The target is an UpxY family transcription antiterminator from Bacteroidales bacterium, and the sequence shown may be one domain of it.

Target sequence: MPALQSLTNNKSGERRWYVARVGSCQEKKVAAGLAGRGVEHYLPVRREVRRWSDRRKVIDALVLPRYIFLHCTDTERLEVLSSDPKIRGFLSMDGVPSVVRDSEMEAFRRMVEQGSGVSVTSEPLAPGDRVRVLDGPLTGLECELVSVGAGRCLAVRLGLLGTATMDLDIQTVEKI

Starting binder sequence: MSRRMRKLLKEAKKIQKELVREKEKEGYAVLPKLKMVDEPDEQFVDIFLYLTDKKTGEKEIKQYILRPPPQ

Co-folded model of the target and the binder:
Amino acid sequence: MPALQSLTNNKSGERRWYVARVGSCQEKKVAAGLAGRGVEHYLPVRREVRRWSDRRKVIDALVLPRYIFLHCTDTERLEVLSSDPKIRGFLSMDGVPSVVRDSEMEAFRRMVEQGSGVSVTSEPLAPGDRVRVLDGPLTGLECELVSVGAGRCLAVRLGLLGTATMDLDIQTVEKI
Amino acid sequence: MSRRMRKLLKEAKKIQKELVREKEKEGYAVLPKLKMVDEPDEQFVDIFLYLTDKKTGEKEIKQYILRPPPQ
Repeated sequence: MPALQSLTNNKSGERRWYVARVGSCQEKKVAAGLAGRGVEHYLPVRREVRRWSDRRKVIDALVLPRYIFLHCTDTERLEVLSSDPKIRGFLSMDGVPSVVRDSEMEAFRRMVEQGSGVSVTSEPLAPGDRVRVLDGPLTGLECELVSVGAGRCLAVRLGLLGTATMDLDIQTVEKI
Repeated sequence: MSRRMRKLLKEAKKIQKELVREKEKEGYAVLPKLKMVDEPDEQFVDIFLYLTDKKTGEKEIKQYILRPPPQ
């Protein structure tokens, strides 16, 4: 028999970061539509320099195919979902949409802007110490320091999507 | 559209009518909307109810998801 699920509304007017799943190759079109609606969003892209015969091009390559983050109220989230067919749904568990904390989203954005080296995994990673980065382009960043294999990684939790990690190379961190 | 999804959509329309009646009895003006998601790895129907409380004028959106039975 078909199963009906009722989803819970968040009645506060608070803006939160939600995780939208979109159609393949439609990520930039969805971002443009959100901009046109005045909905704050984040589509993580990495600028890449590619060689093309006798010239160079800068492109925006997707970090997370098929996903985009929206910073909005729950009502705005539902308005967007009901009106844009390119948005397939929002990551949810037991009828509750996944939320990424504002601090985690800011940290993720800074990590992505740093360049290559950010990976996102859906596999569980054990909690690590909270740290602050003391030098380099990520100075002041607060995040987790986790073990991955024999190495250590800076980590940011992205709700149900998983964890963004970046190898800790020569940067100095302090436990906080 | 597959026979499975056609059956799901028919069931969603039936459920939508029932939900609308229920919300109208609770004192809402109701505008319903269906959205079908039919992808190889994801099949379901969204039922949205745009509600306006007739006493207060307050607006909200309720979402229900109807999923096919597992194979």

Everything below is computed, not measured: the structures are models, and each effect on binding comes from comparing how favorably a structure prediction model rated the interfaces.

## Mutant 1: Y50F

Y50F in the binder, when compared with the parent sequence, produced tighter predicted binding, so F50 was carried forward. Y50 sat on the binder's second strand and hydrogen-bonded to S82, on a target helix. F50 could not make that bond and touched S82 only lightly. Perhaps keeping a polar hydroxyl in this spot cost more than its one hydrogen bond returned, while the aromatic ring still suited the site.

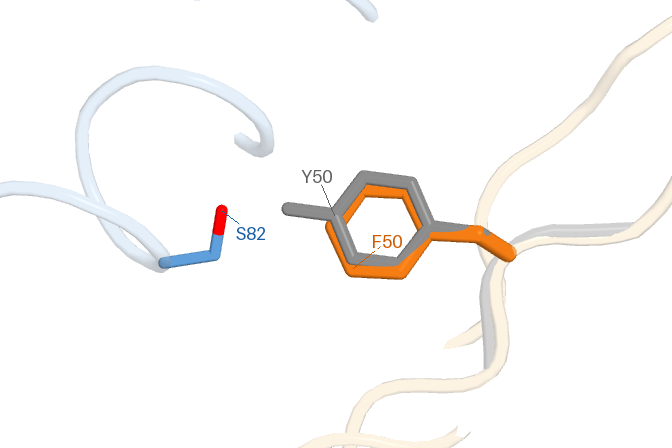
Close-up of Y50F with target residue S82; the old side chain is gray, the new one orange and the target blue. The close-ups each come from a single predicted structure, whose polar contacts are dashed; the discussion ignores those that don't recur across predictions.

## Mutant 2: R67T

Were the binder to take on R67T, the expected result would be no real change in binding, and R67 was kept. This residue lies near the end of the third strand, where its backbone pairs with the backbone of the target's A3. T67 preserved that pairing and added a side-chain hydrogen bond to A3's backbone. Binder residue E42 also gained a salt bridge with the target's R88. The unchanged pairing probably mattered more here than the side chain.

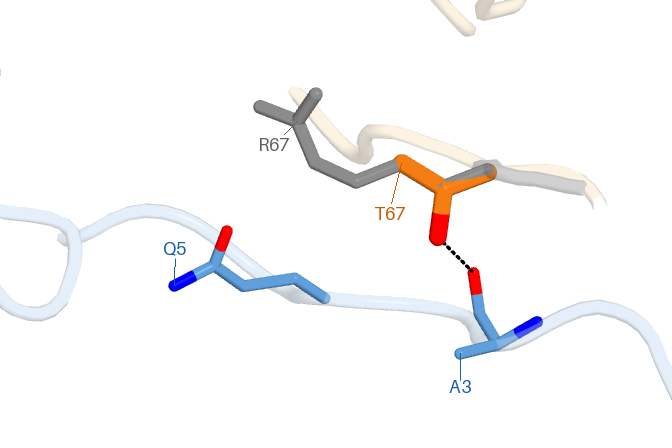
Close-up of R67T with target residues A3 and Q5.

## Mutant 3: E60T

When it came to E60T, predicted binding to the target stayed about where it was, and the parent sequence stood. E60, at the start of the third strand, packed against the target's K11 and formed a salt bridge with it. T60 is short and uncharged, and it made no lasting contact with the target. The charge pairing suited K11 on paper, but losing it cost little, perhaps because it lay at the edge of the interface.

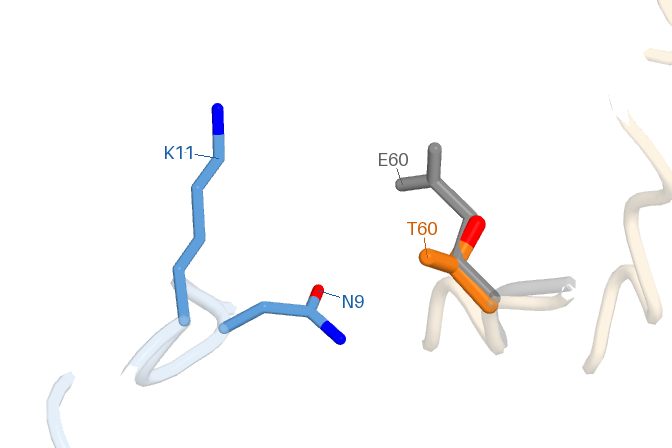
Close-up of E60T with target residues N9 and K11.

## Mutant 4: Q63L

The binder with Q63L roughly matched the parent sequence in predicted binding, so Q63 remained. Q63 is in the middle of the third strand. Its backbone paired with the target's L7, and its side chain packed against L7 and L78. L63 did all of this too. Leucine is similar in size and uncharged, which probably let it sit beside the target's leucines without penalty. Nearby salt bridges shifted: E42 gained one with R88, while D41 lost one with R21.

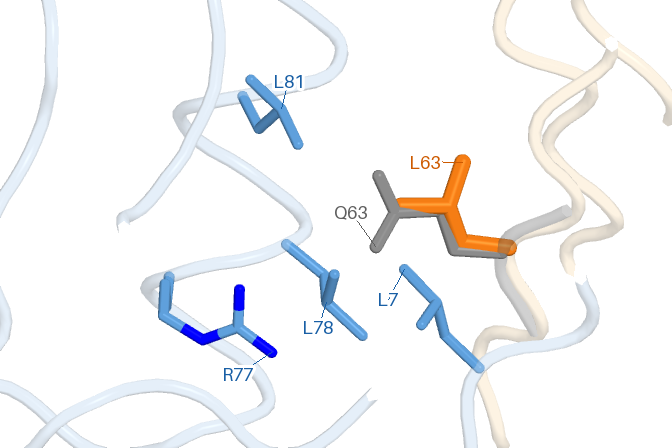
Close-up of Q63L with target residues L7, R77, L78 and L81.

## Mutant 5: I65R

The modelled effect of I65R on binding was unfavorable, and I65 was retained. I65 paired through its backbone with the target's Q5 and packed its greasy side chain on L7. R65 kept both contacts, so the local picture changed little. The likely problem is the positive charge that arginine brings to a place where isoleucine had met a leucine. Elsewhere, the binder's D41 lost a salt bridge with the target's R66, and P69 no longer packed on P2.

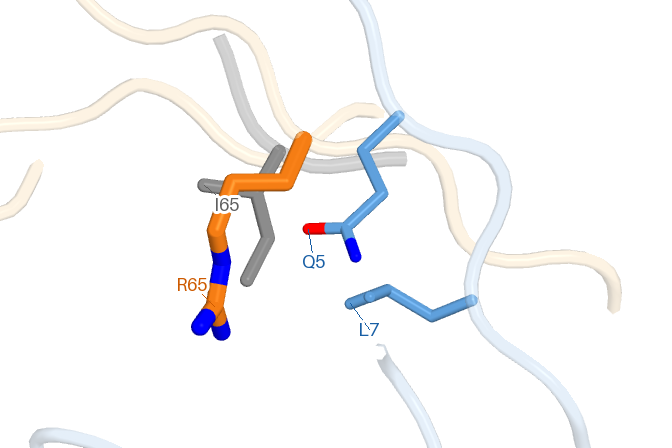
Close-up of I65R with target residues Q5 and L7.

## Mutant 6: I61T

The I61T variant was compared with the parent sequence, and its predicted binding was judged much worse; I61 stayed. I61 bonded through its backbone to the target's N9 and packed on L78 and E79 of a target helix. T61 kept the backbone bond and the contact with L78 but lost the one with E79. Threonine is smaller and more polar than isoleucine, so it probably filled this greasy site less well. The binder's K33 also lost its hydrogen bond to the backbone of S82.

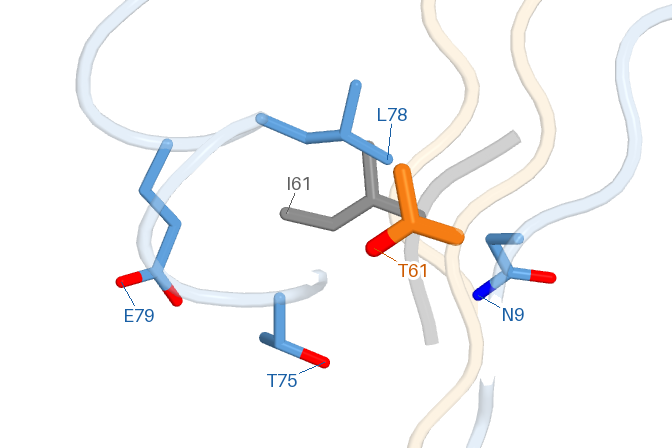
Close-up of I61T with target residues N9, T75, L78 and E79.

## Mutant 7: Q63R

Q63R in the binder, when compared with the parent sequence, produced much looser predicted binding, and it was dropped. The backbone pairing with the target's L7 survived, as did packing on that residue, but contact with L78 was lost. R63 also brought its positive charge close to the target's R77. Repulsion between the two is a likely part of the cost. The damage spread, too: K33 lost its bond to S82, and I61 lost its backbone bond to N9.

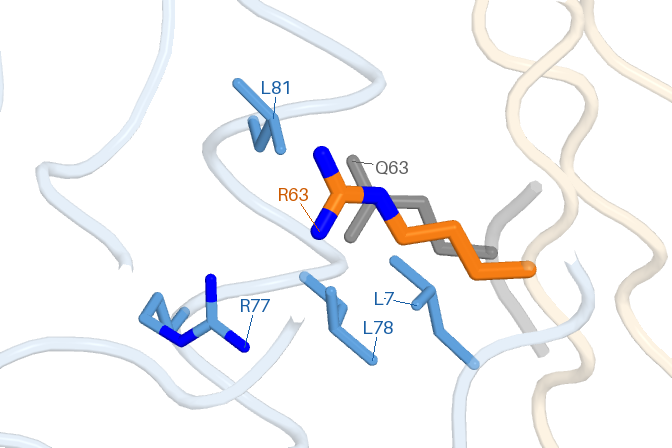
Close-up of Q63R with target residues L7, R77, L78 and L81.

## Mutant 8: E60L

Were the binder to take on E60L, the model would expect binding to stay about the same, and E60 was kept. The glutamate's packing and salt bridge with the target's K11 both disappeared, and L60 found no steady partner of its own. A greasy side chain has little to offer a lysine, yet the loss barely registered. As with T60, this suggests that the bridge to K11 contributes little.

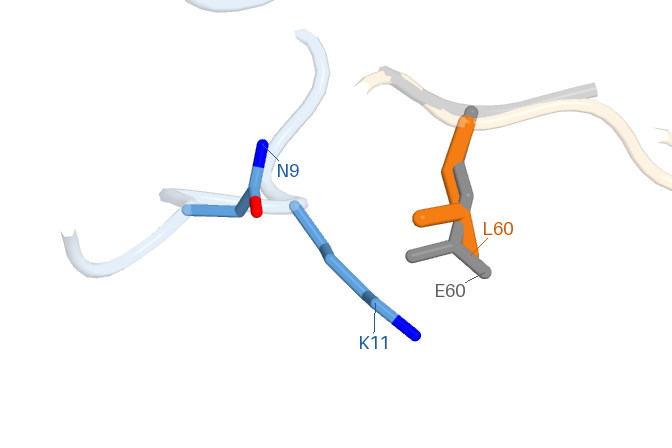
Close-up of E60L with target residues N9 and K11.

## Mutant 9: Q63D

When it came to Q63D, predicted binding to the target got much worse, and Q63 was retained. D63 still packed on the target's L78, but the backbone pairing with L7 was gone, along with the packing on that residue. At the end of the strand, the binder's P69 lost its contacts with M1 and P2. A short, charged side chain is probably a poor fit beside two leucines, even with R77 close by to offer an opposite charge.

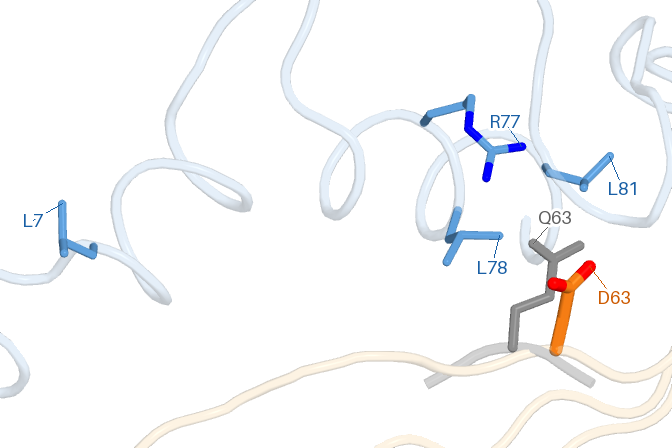
Close-up of Q63D with target residues L7, R77, L78 and L81.

## Mutant 10: F48V

The binder with F48V fell far short of the parent sequence in predicted binding, so F48 stayed. F48, on the second strand, had packed its ring on L81 and S82 of the target helix. V48 merely grazed S82. Valine is much smaller and has no ring, so it probably left this patch poorly covered. The neighboring lysines suffered as well: K33 lost its hydrogen bond to the backbone of S82, and K35 its bond to that of L81.

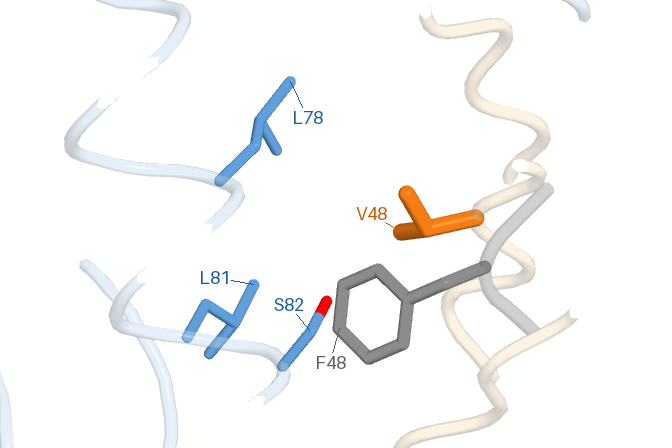
Close-up of F48V with target residues L78, L81 and S82.

## Mutant 11: Y64F

The modelled effect of Y64F on binding was close to null, and Y64 was left in place. Y64, on the third strand, packed against the target's S6. F64 did the same and also touched L4. The two side chains differ only by a hydroxyl, and in the parent sequence that group made no noted bond with the target. Its removal would therefore be expected to matter little.

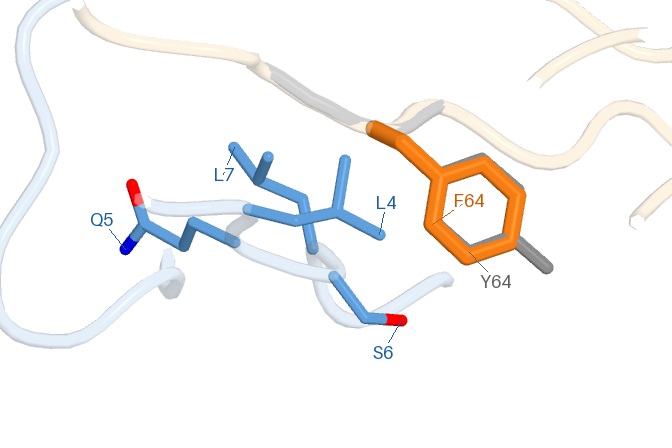
Close-up of Y64F with target residues L4, Q5, S6 and L7.

## Mutant 12: R67F

The R67F variant was compared with the parent sequence, and its predicted binding was judged about equivalent; R67 was kept. F67 held the backbone pairing with the target's A3 and added packing on Q5. A large aromatic ring thus did about as well as a long charged chain, or as the small threonine tried earlier. That range suggests that the position asks little of its side chain.

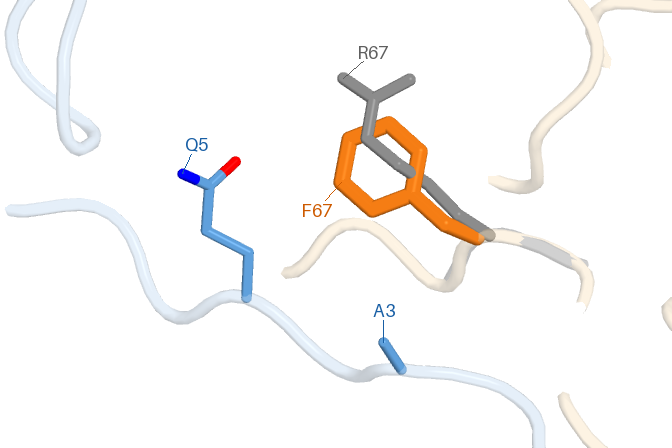
Close-up of R67F with target residues A3 and Q5.

## Mutant 13: F50L

F50L in the binder, when compared with the parent sequence, produced much looser predicted binding, and F50 was retained. F50 had only lightly touched the target's S82, and L50 did not hold even that contact. K33 lost its hydrogen bond to the backbone of S82, and D41 its salt bridge with R66. Leucine is greasy but not aromatic, so the ring itself probably matters here, perhaps partly by supporting its neighbors.

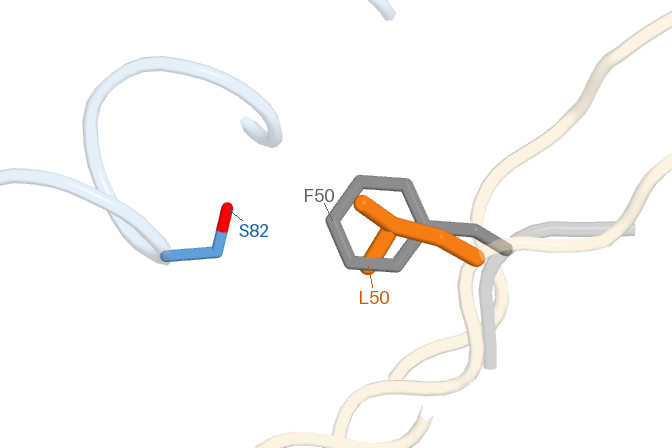
Close-up of F50L with target residue S82.

## Mutant 14: L66V

Were the binder to take on L66V, the predicted result would be almost no change in binding, and L66 stayed. L66 packed on the target's P2 and L4. The smaller V66 made only faint contact with P2, A3 and L4. Other binder residues moved in, with E11 packing on P2 and Y64 on L4, which may have made up for the lost bulk.

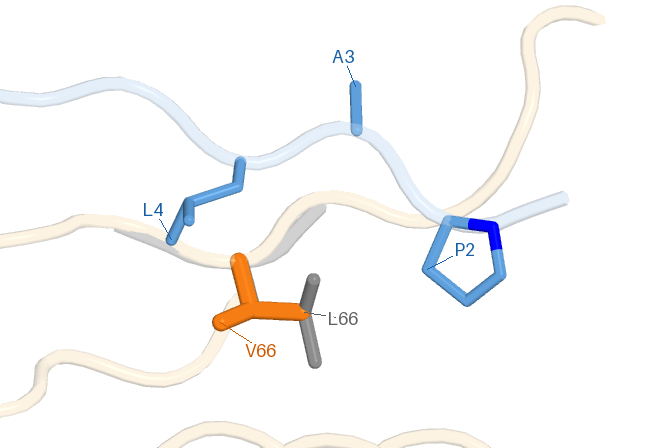
Close-up of L66V with target residues P2, A3 and L4.

## Mutant 15: E39D

When it came to E39D, predicted binding to the target got better, and D39 was carried forward. E39, on the first strand, packed on the target's R88 and formed a salt bridge with it. D39 did exactly the same with a shorter side chain. A negative charge plainly suits this arginine-rich patch, which also includes R21 and R66, but both residues supply one. The contacts do not explain why the shorter acid was preferred.

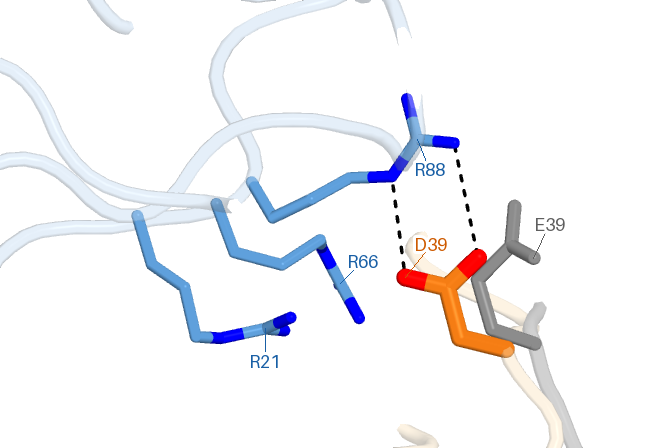
Close-up of E39D with target residues R21, R66 and R88.

## Mutant 16: R67F, now alongside D39

The binder with R67F again roughly matched the parent sequence, which now carried D39, in predicted binding. R67 stayed. In this parent, R67 hydrogen-bonded to the target's Q5 as well as pairing with A3. F67 kept the pairing and exchanged the bond for packing on Q5. One modest contact probably stood in for the other.

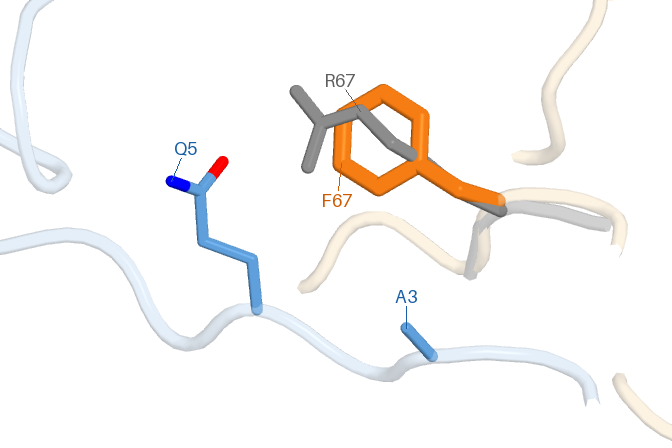
Close-up of R67F with target residues A3 and Q5.

## Mutant 17: Y64H

The modelled effect of Y64H on binding was near null, so Y64 remained. H64 kept the packing on the target's S6 and added a hydrogen bond to it. Histidine is smaller and more polar than tyrosine but still aromatic. The new bond brought no clear gain, perhaps because it only offset the smaller ring.

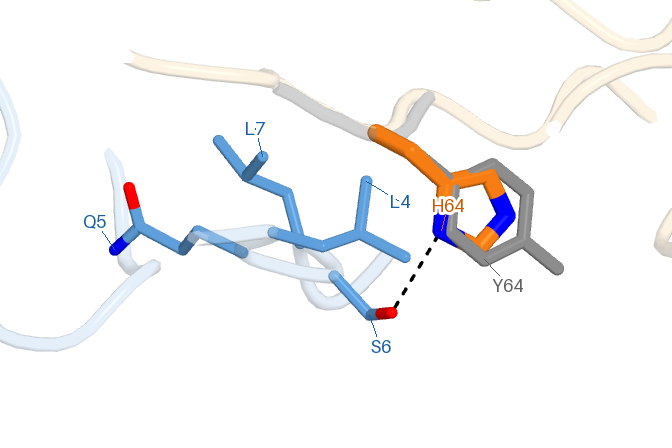
Close-up of Y64H with target residues L4, Q5, S6 and L7.

## Mutant 18: E60H

The E60H variant was compared with the parent sequence, and its predicted binding was judged about equivalent; E60 was kept. H60 lost the packing and salt bridge with the target's K11 and gained no steady contact. Nearby, the binder's K62 picked up a hydrogen bond to the backbone of L7. Threonine, leucine and histidine all left binding about level, so the contact with K11 seems dispensable.

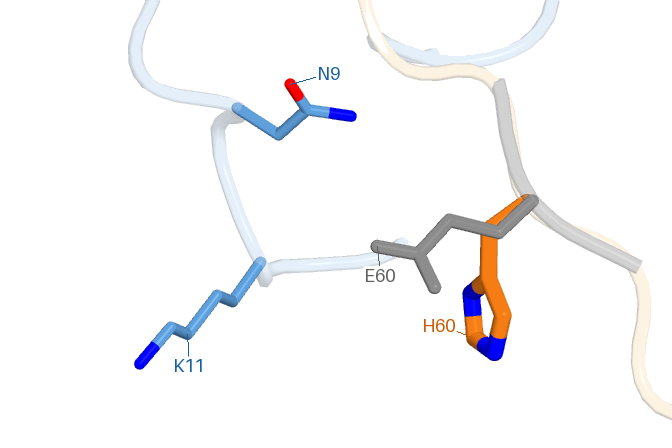
Close-up of E60H with target residues N9 and K11.

## The final design

The best design carried two changes from the start, Y50F and E39D, and was predicted to bind far better than the starting sequence.

Final binder sequence: MSRRMRKLLKEAKKIQKELVREKEKEGYAVLPKLKMVDDPDEQFVDIFLFLTDKKTGEKEIKQYILRPPPQ

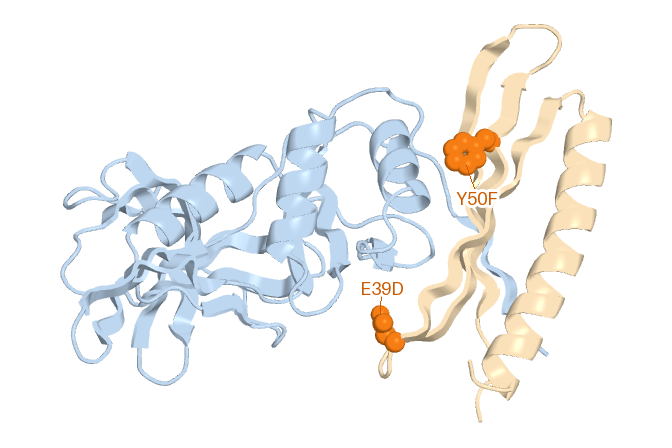
The whole final complex, with the target pale blue, the binder pale orange and the changed side chains, D39 and F50, as orange spheres.

## What this target wants from a binder

The predictions favor an aromatic, greasy surface against the target helix around L81 and S82. Phenylalanine served best at 50, and valine at 48 or leucine at 50 was costly. Beside L78, position 61 favored isoleucine over threonine. Position 63 accepted glutamine or leucine, but neither arginine nor aspartate. Position 65, facing L7, favored isoleucine over arginine.

Near R88, position 39 calls for a negative charge, with aspartate preferred to glutamate for reasons the contacts leave open. The third strand should keep its backbone pairing with the target's A3, Q5 and L7. Along it, positions 60, 64, 66 and 67 tolerated every change tried, so they offer room to adjust other properties. What to avoid is charge beside the target's leucines and loss of bulk against its helix. Whether any of these designs really binds remains unknown.